Interviewer: The target is a ribonuclease H from a viral metagenome.

Target sequence: MTQTIYTDGSSIPNPGPGGWAFCALTDSSDNSPYEWHVSGGEPHSTNNRMELTAVIEALNFFPNKKKFHIYSDSQYVIKCATGEYTRKKNTDLWKKYEISSHGKKIKWTWVKGHSNDKYNEIVDVLAKKETKTKK

Starting minibinder: MLEEFRRELAEFKAFMRKAEKLRAELKAIAPGNAEVEVEYEGGKPRRIIITIHYNEDTPDLPKFVDSL

In silico complex, binder last:
Amino acid sequence: MTQTIYTDGSSIPNPGPGGWAFCALTDSSDNSPYEWHVSGGEPHSTNNRMELTAVIEALNFFPNKKKFHIYSDSQYVIKCATGEYTRKKNTDLWKKYEISSHGKKIKWTWVKGHSNDKYNEIVDVLAKKETKTKK
Amino acid sequence: MLEEFRRELAEFKAFMRKAEKLRAELKAIAPGNAEVEVEYEGGKPRRIIITIHYNEDTPDLPKFVDSL
């Protein structure tokens, strides 16, 4: 079954204190009642690094799931993950992404950052809150 | 009617036991960093929402999640 994930990442200022978040949604076909809201951060990062970190953390959170549908407002992450853009920066994180995504099938959907999407708003709030706790 | 009530009560109790077991387990492995809520729809428990604030002291959560 496909695990639905929403991700977001922020650095405020950029570069500066960073926060990342993901939400993993209940799948009605998966008898699992659990919805996960997970966030974290670090003191020195960038927007793009935090967006990618959110994806890596989500994939690692479910090591035994093979199919993912990831919603992101980061064209950088989506286009670099699908090969449309060359991965010139953040190569340390792209190496981690390759490990975390190995053997997994990922469908990407781009979401506009100010949409009325409930989960896109939740991850935006969580990621920004983490930047404030990281100084 | 009585049979339907028994079924609904059993389902409610099973759901709430699941939520309370999860809350206890997360308190043990991620004290102060995890919250558990039950979301209701139409008066019936529908979802268990787990909020986790990750830090360097957060233990092996993926293994725990996989056990659920």
């Amino acid at each position: 079954m496909t695990q639905t994930i929403y991700t977001d990442g922020s650095s405020i200022p950029n570069p500066g204190p960073g926060g990342w978040a993901f939400c993993a949604l209940t799948d009605s076909s998966d008898n699992s009642p659990y919805e996960w809201h997970v966030s974290g951060g670090e003191p020195h990062s960038t927007n793009n690094r935090m967006e990618l970190t959110a994806v890596i953390e989500a994939l690692n959170f479910f090591p035994n799931k093979k199919k993912f549908h990831i919603y992101s407002d980061s064209q950088y992450v989506i286009k670099c993950a699908t090969g449309e853009y060359t991965r010139k920066k953040n190569t340390d994180l792209w190496k981690k992404y390759e490990i975390s995504s190995h053997g997994k099938k990922i469908k990407w959907t781009w979401v506009k950052g100010h949409s009325n999407d409930k989960y896109n708003e939740i991850v935006d709030v969580l990621a920004k809150k983490e930047t404030k706790t990281k100084k | 009617m009585l049979e339907e009530f028994r079924r609904e009560l059993a389902e409610f109790k099973a759901f709430m036991r699941k939520a309370e077991k999860l809350r206890a387990e997360l308190k043990a492995i991620a004290p102060g960093n995890a919250e558990v809520e039950v979301e209701y729809e139409g008066g019936k428990p529908r979802r268990i929402i787990i909020t986790i604030h990750y830090n360097e002291d957060t233990p092996d959560l993926p293994k725990f999640v996989d056990s659920l």

Designer: Every structure here is a prediction, and every binding outcome is computed, not measured.

Interviewer: What happens with I49F, I50L and I52V, all in the binder's second strand?

Designer: Computed binding goes down sharply, so the starting design remains the running best. Phe49 lies against target Glu35, whereas isoleucine lay against His37. Positions 50 and 52 keep their packing and backbone hydrogen bonds along the target's strand. Losing the His37 contact may matter, but no mutation is tested alone.

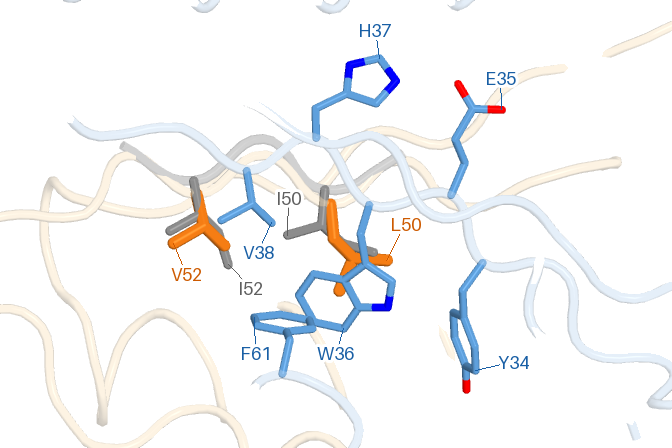
I52V and I50L beside target Tyr34 through Val38, with old side chains gray, new ones orange and target residues blue. Only one of the repeated predictions is pictured each time, with dashes for its possible hydrogen bonds; the discussion ignores those that don't recur across predictions.

Interviewer: And I48T with I50M, in the same strand?

Designer: Computed binding goes down. Thr48 keeps the backbone hydrogen bonds but loses isoleucine's packing against target Pro33 and Tyr34, while Met50 retains its position's contacts. Binder Leu22 also leaves Tyr34. A small polar side chain may cover this nonpolar patch less well.

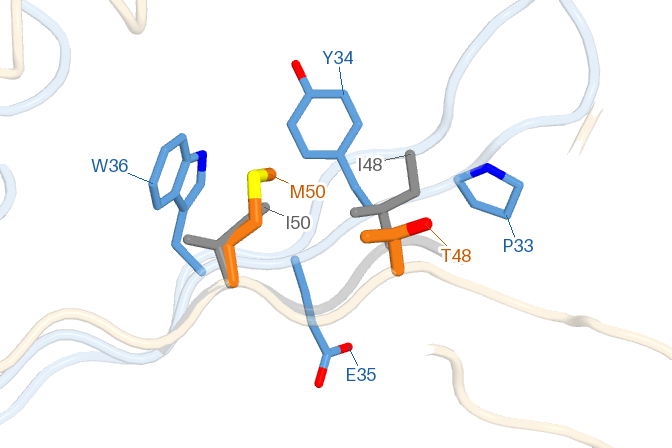
I50M and I48T with target Pro33, Tyr34, Glu35 and Trp36.

Interviewer: How about R47Y and T51Y in the strand, plus D66Q in the second helix?

Designer: Computed binding holds about level. Position 47 trades a salt bridge to target Glu35 for contact with Thr26, and sheds a positive charge near target Lys118, so the effects may cancel. Tyr51 still meets target His37, and Gln66 still hydrogen-bonds to Asn64.

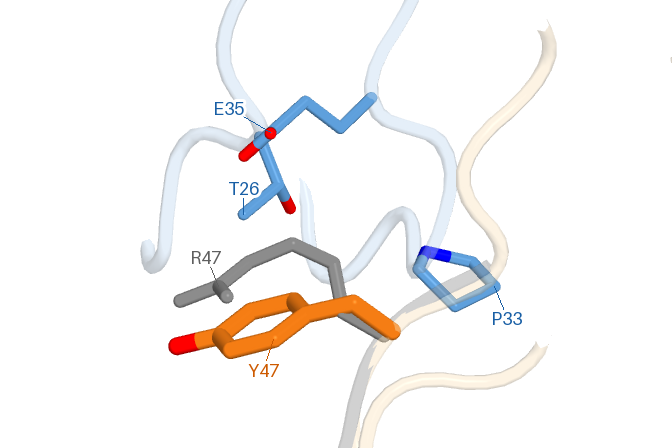
R47Y with target Thr26, Pro33 and Glu35.

Interviewer: What about L22V in the first helix, H53K at the strand's end and Y54K in the following loop?

Designer: Computed binding goes up, making this the running best. Like the tyrosine, Lys54 rests against target Trp20 and bonds through its backbone to Ser39, but it exchanges contact with Val38 for a salt bridge to Glu57. Lysine's hydrocarbon stem and charged tip plausibly suit a ring beside an acid. Position 53 swaps hydrogen bonds to target Ser39 and Glu130 for one to Thr133. Val22 stays on target Tyr34, and binder Phe64 gains contact with target Trp36. Any of the mutations could contribute.

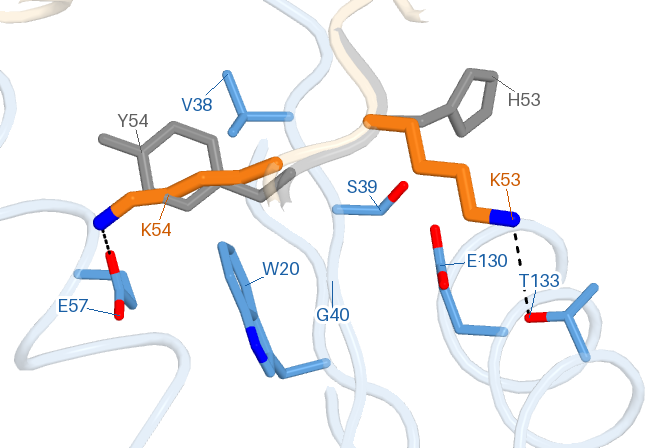
Y54K and H53K with target Trp20, Val38, Ser39, Glu57, Glu130 and Thr133.

Interviewer: With those carried forward, what do the strand mutations R46I, I48V and T51Y do?

Designer: They leave computed binding about the same. Position 46 only grazes target Pro33 either way, and position 51 stays on His37. The shorter Val48 stops packing against target Pro33 but keeps Tyr34 and its backbone bonds, which seems sufficient here.

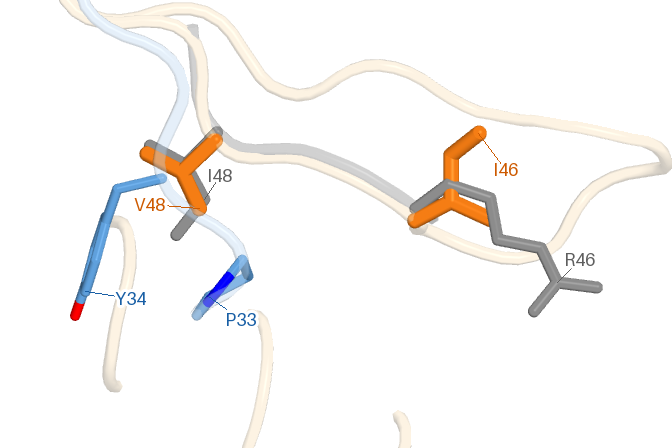
I48V and R46I beside target Pro33 and Tyr34.

Interviewer: And I52V in the strand with T58L in the loop?

Designer: Up goes computed binding, and both mutations join the running best. Val52 keeps isoleucine's packing against target Trp36 and Val38, while neither residue at 58 has a lasting target contact. Binder Leu61 reaches Trp36 as Leu68 leaves it, and binder Asp66 settles against target Asn64. The second helix may sit better, though I can't credit either mutation alone.

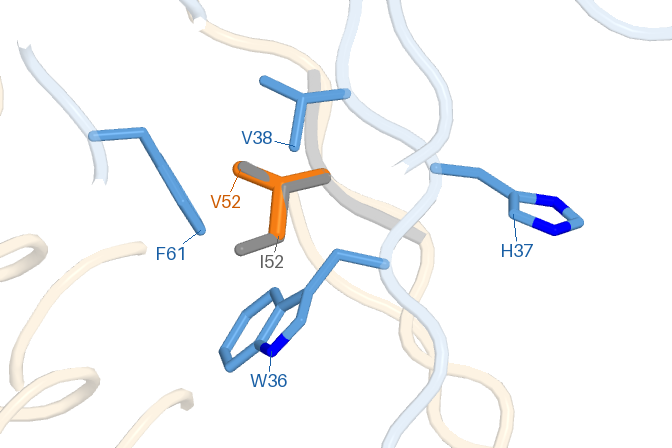
I52V with target Trp36, His37, Val38 and Phe61.

Interviewer: What comes of I49K in the strand and D60N in the second helix?

Designer: Computed binding hardly moves. Lys49 lies against target His37 as isoleucine did, presumably using its hydrocarbon stem. Position 60 makes no consistent target contact before or after.

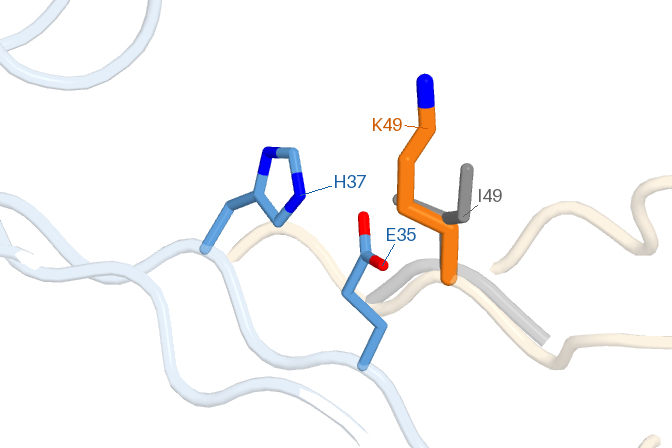
I49K beside target Glu35 and His37.

Interviewer: How does a design with F15L and V22S in the first helix, plus K54E, fare?

Designer: Computed binding goes down a long way, and the binder docks differently. Position 15 moves from target Pro33 to Trp36, and Ser22 loses target Tyr34. Glu54 gives up target Trp20, Ser39 and Glu57, merely brushing Gly41. Repulsion from Glu57 is a plausible cause, as is the loss of nonpolar bulk in the helix.

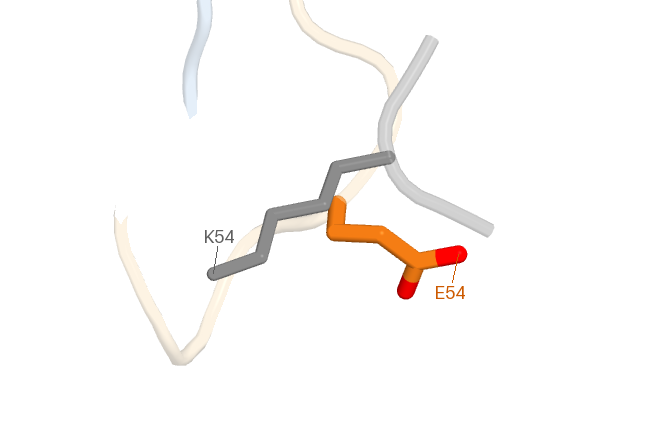
K54E, with the two binders superimposed.

Interviewer: What about I48R and V52L in the strand?

Designer: Computed binding goes down. Arg48 gains a salt bridge to target Asp30 but stops packing against Pro33. Leu52 exchanges target Trp36 for Phe61, and binder Leu61 and Phe64 lose Trp36 too. The new charge pair apparently cannot make up for the lost packing.

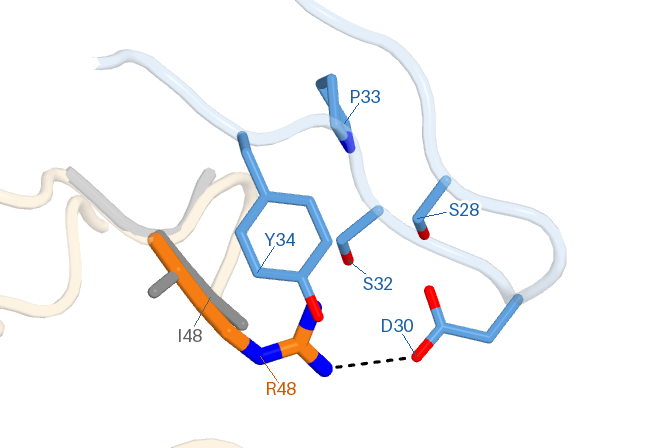
I48R with target Asp30, Ser32, Pro33 and Tyr34.

Interviewer: And F15I with D66H and L68Y, the latter two at the binder's C-terminal end?

Designer: Those send computed binding down steeply, with a different binding arrangement. Position 15 leaves target Pro33 for Thr26 and Tyr34. His66 loses the hydrogen bond to target Asn64, and Tyr68 loses leucine's contact with Tyr34. Which mutation drives the rearrangement is unclear.

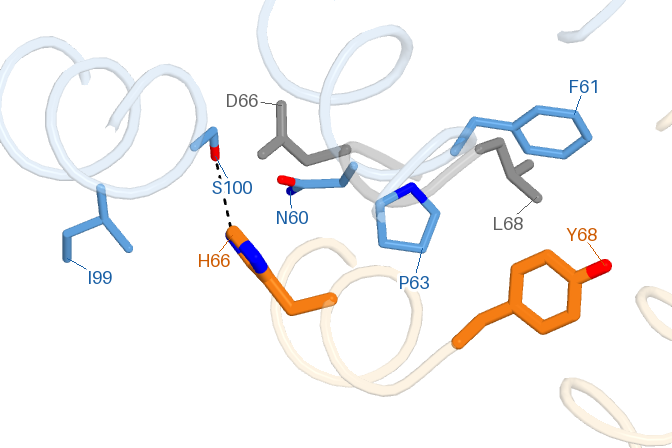
D66H and L68Y on superimposed binders, with target Asn60, Phe61 and Pro63.

Interviewer: What do L2S and K21E in the first helix do alongside K54L?

Designer: Computed binding is essentially unchanged. Positions 2 and 21 have no stable target contacts either way. Leu54 keeps target Trp20 and the backbone bond to Ser39, replacing the Glu57 salt bridge with packing against Val38. That suggests the bridge is dispensable when a nonpolar contact takes its place.

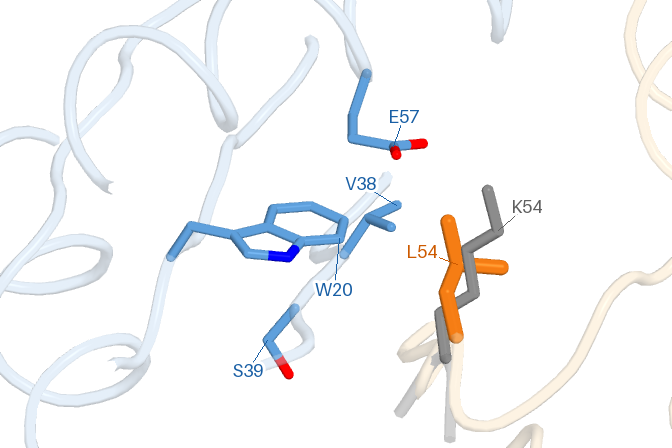
K54L with target Trp20, Val38, Ser39 and Glu57.

Interviewer: How about I49K paired with D66E?

Designer: Computed binding stays roughly where it is. Lys49 keeps target His37, and Glu66, one carbon longer than aspartate, still touches and hydrogen-bonds to target Asn64.

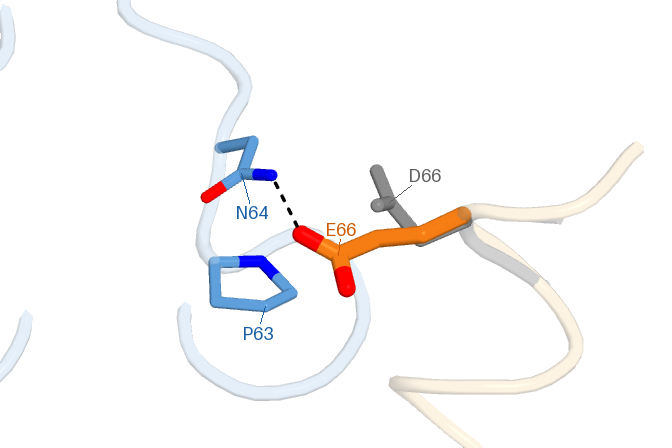
D66E beside target Pro63 and Asn64.

Interviewer: And I49K with E8R, in the first helix?

Designer: There is no real change in computed binding. Neither residue at 8 engages the target steadily, and Lys49 again meets target His37. Binder Phe64 loses target Trp36 at no evident cost.

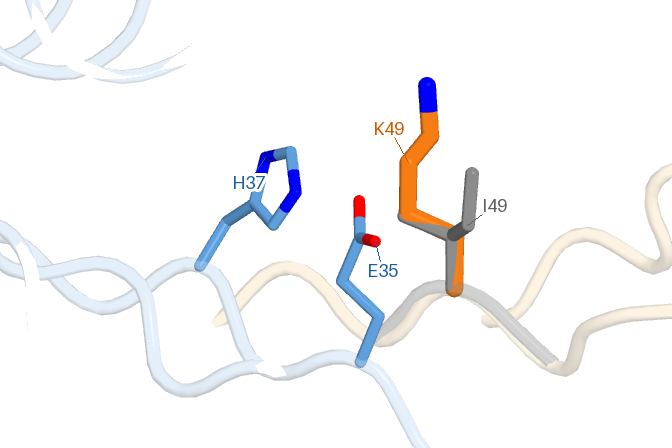
I49K with target Glu35 and His37.

Interviewer: What happens with the consecutive strand mutations R47Q, I48G and I49W?

Designer: Computed binding goes down heavily. Gly48 loses the packing against target Pro33 and Tyr34, plus the backbone bond to Pro33. Gln47 hydrogen-bonds to target Glu35, which arginine only skims in the running best, and Trp49 covers Glu35 as well as His37. I suspect the glycine, which has no side chain to pack and tends to loosen strands.

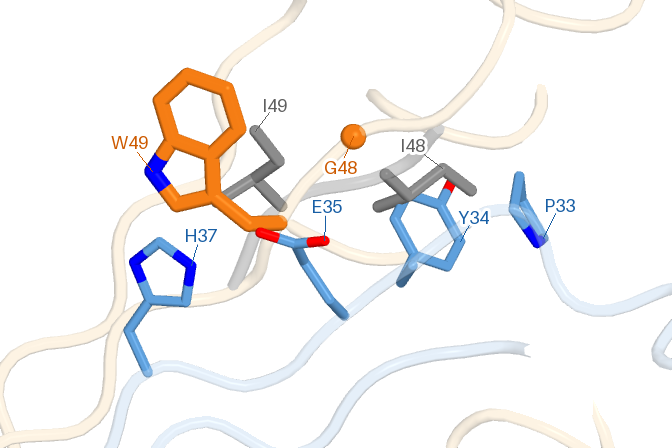
I48G and I49W with target Pro33, Tyr34, Glu35 and His37.

Interviewer: What about F15S with I50Y?

Designer: Computed binding goes far down, and the binder cannot be placed reliably, so there are no new contacts to read. In the running best, Phe15 sits against target Pro33, and Ile50 against Tyr34 and Trp36. Serine may offer too little surface, or tyrosine may crowd the paired strands.

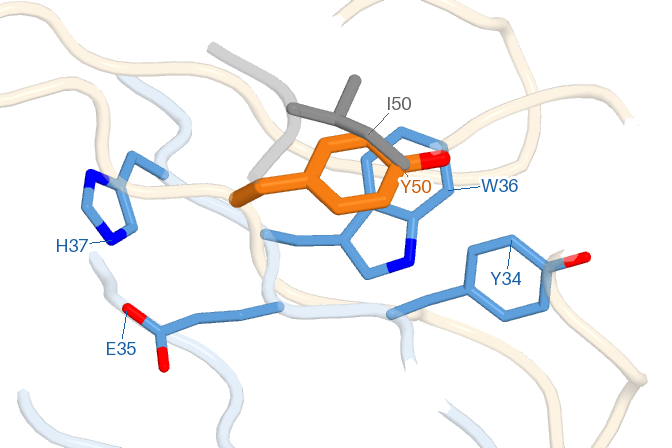
I50Y overlaid on the earlier design's pose, with target Tyr34 through His37.

Interviewer: And F64W with D66N, both in the second helix?

Designer: That pair takes computed binding down. Trp64 still touches target Trp36, but binder Leu61 no longer does, and Val52 loses target Val38. Asn66 loses aspartate's hydrogen bond to target Asn64 and scarcely reaches it. The larger ring may displace its neighbors, or the missing bond may matter.

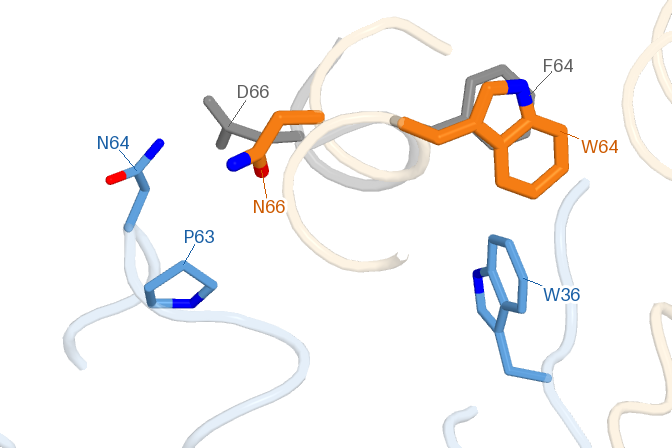
D66N and F64W with target Trp36, Pro63 and Asn64.

Interviewer: What if F64W comes with F15Y and D66S?

Designer: Computed binding goes down markedly, and the binder takes another orientation. Tyr15 leaves target Pro33 and just brushes Tyr34, Trp64 loses target Trp36, and Ser66 lacks the hydrogen bond to Asn64. These losses could be causes or consequences of the move.

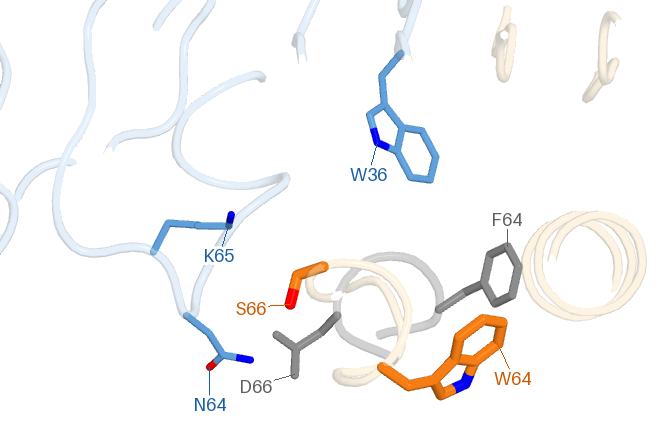
D66S and F64W with target Trp36, Asn64 and Lys65.

Interviewer: How do I48L and D66Q fare?

Designer: Computed binding remains about even. Leu48 keeps its backbone bonds and target Tyr34, though not the packing against Pro33. Gln66 preserves the hydrogen bond to target Asn64, suggesting that this position needs no charge.

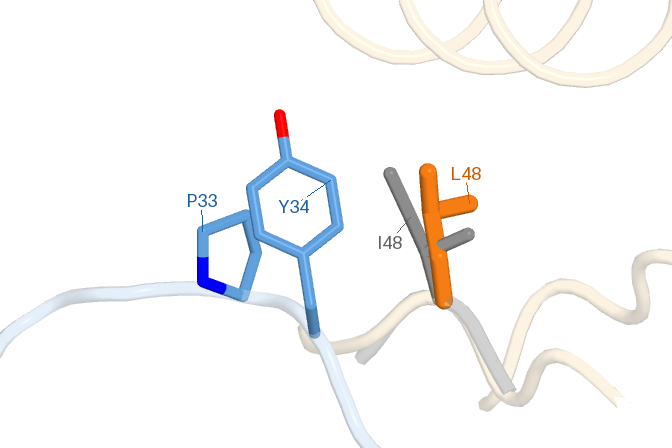
I48L beside target Pro33 and Tyr34.

Interviewer: And K18R in the first helix, together with I48V?

Designer: Computed binding goes down by a wide margin, and the binder shifts. Position 48's backbone bonds slide from target Pro33 and Glu35 to Glu35 and His37. Arg18 lies against target Trp36, whereas lysine only grazed Pro33 and Tyr34, and binder Lys54 stops packing against target Glu57. Since an earlier design tolerates I48V, I suspect K18R or the combination.

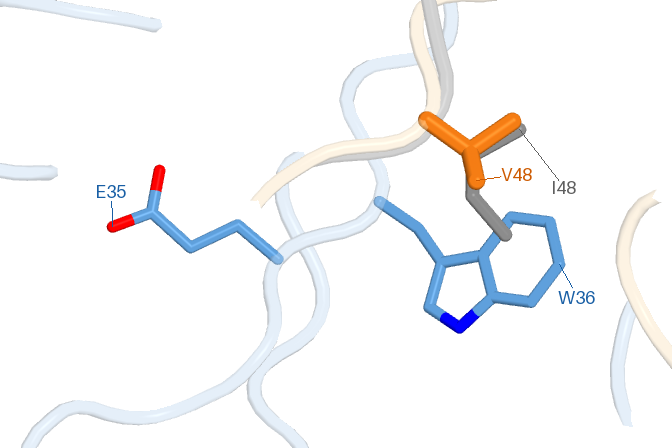
I48V on superimposed binders, with target Glu35 and Trp36.

Interviewer: Which design is best overall?

Designer: The one carrying L22V, I52V, H53K, Y54K and T58L. Its computed binding is far above the starting design's, and its interface is predicted with confidence.

Final sequence: MLEEFRRELAEFKAFMRKAEKVRAELKAIAPGNAEVEVEYEGGKPRRIIITVKKNEDLPDLPKFVDSL

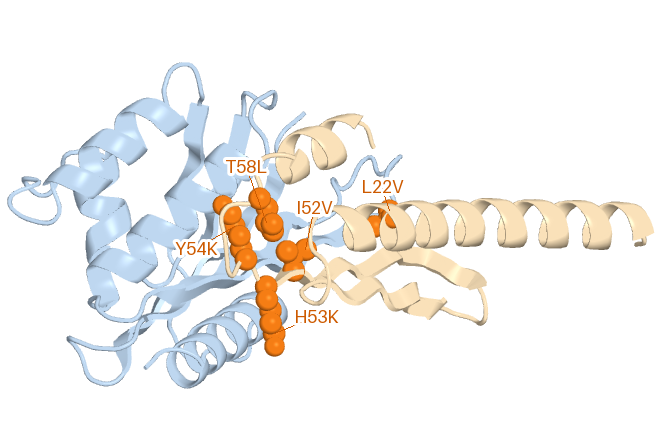
The whole final complex, with the target pale blue, the binder pale orange and side chains that differ from the start as orange spheres.

Interviewer: So what does this target want from a binder?

Designer: The predictions favor a binder strand whose backbone, at positions 48, 50, 52 and 54, pairs with the target from Pro33 to Ser39. Its side chains cover a nonpolar surface: isoleucine or leucine at 48 against target Tyr34, isoleucine at 50 against Tyr34 and Trp36, and a compact valine at 52 against Trp36 and Val38. At 54, lysine or leucine suits target Trp20. The strand's other face is more tolerant, with isoleucine or lysine at 49 and threonine or tyrosine at 51 meeting target His37.

Around that strand, the predictions favor binder Phe15 on target Pro33, binder Val22 and Leu68 on target Tyr34, and binder Leu61, Phe64 and Val65 around target Trp36. Aspartate, glutamate or glutamine at 66 supplies a hydrogen bond to target Asn64.

They disfavor designs that replace Phe15 or Ile50, put glycine or a polar residue at 48, place an aromatic ring at 49, or carry Arg18, Leu52, Glu54 or Trp64. Each of those mutations comes with others, so the individual warnings are inferences. Overall, the predictions favor keeping the strands in register and the target's aromatic rings covered.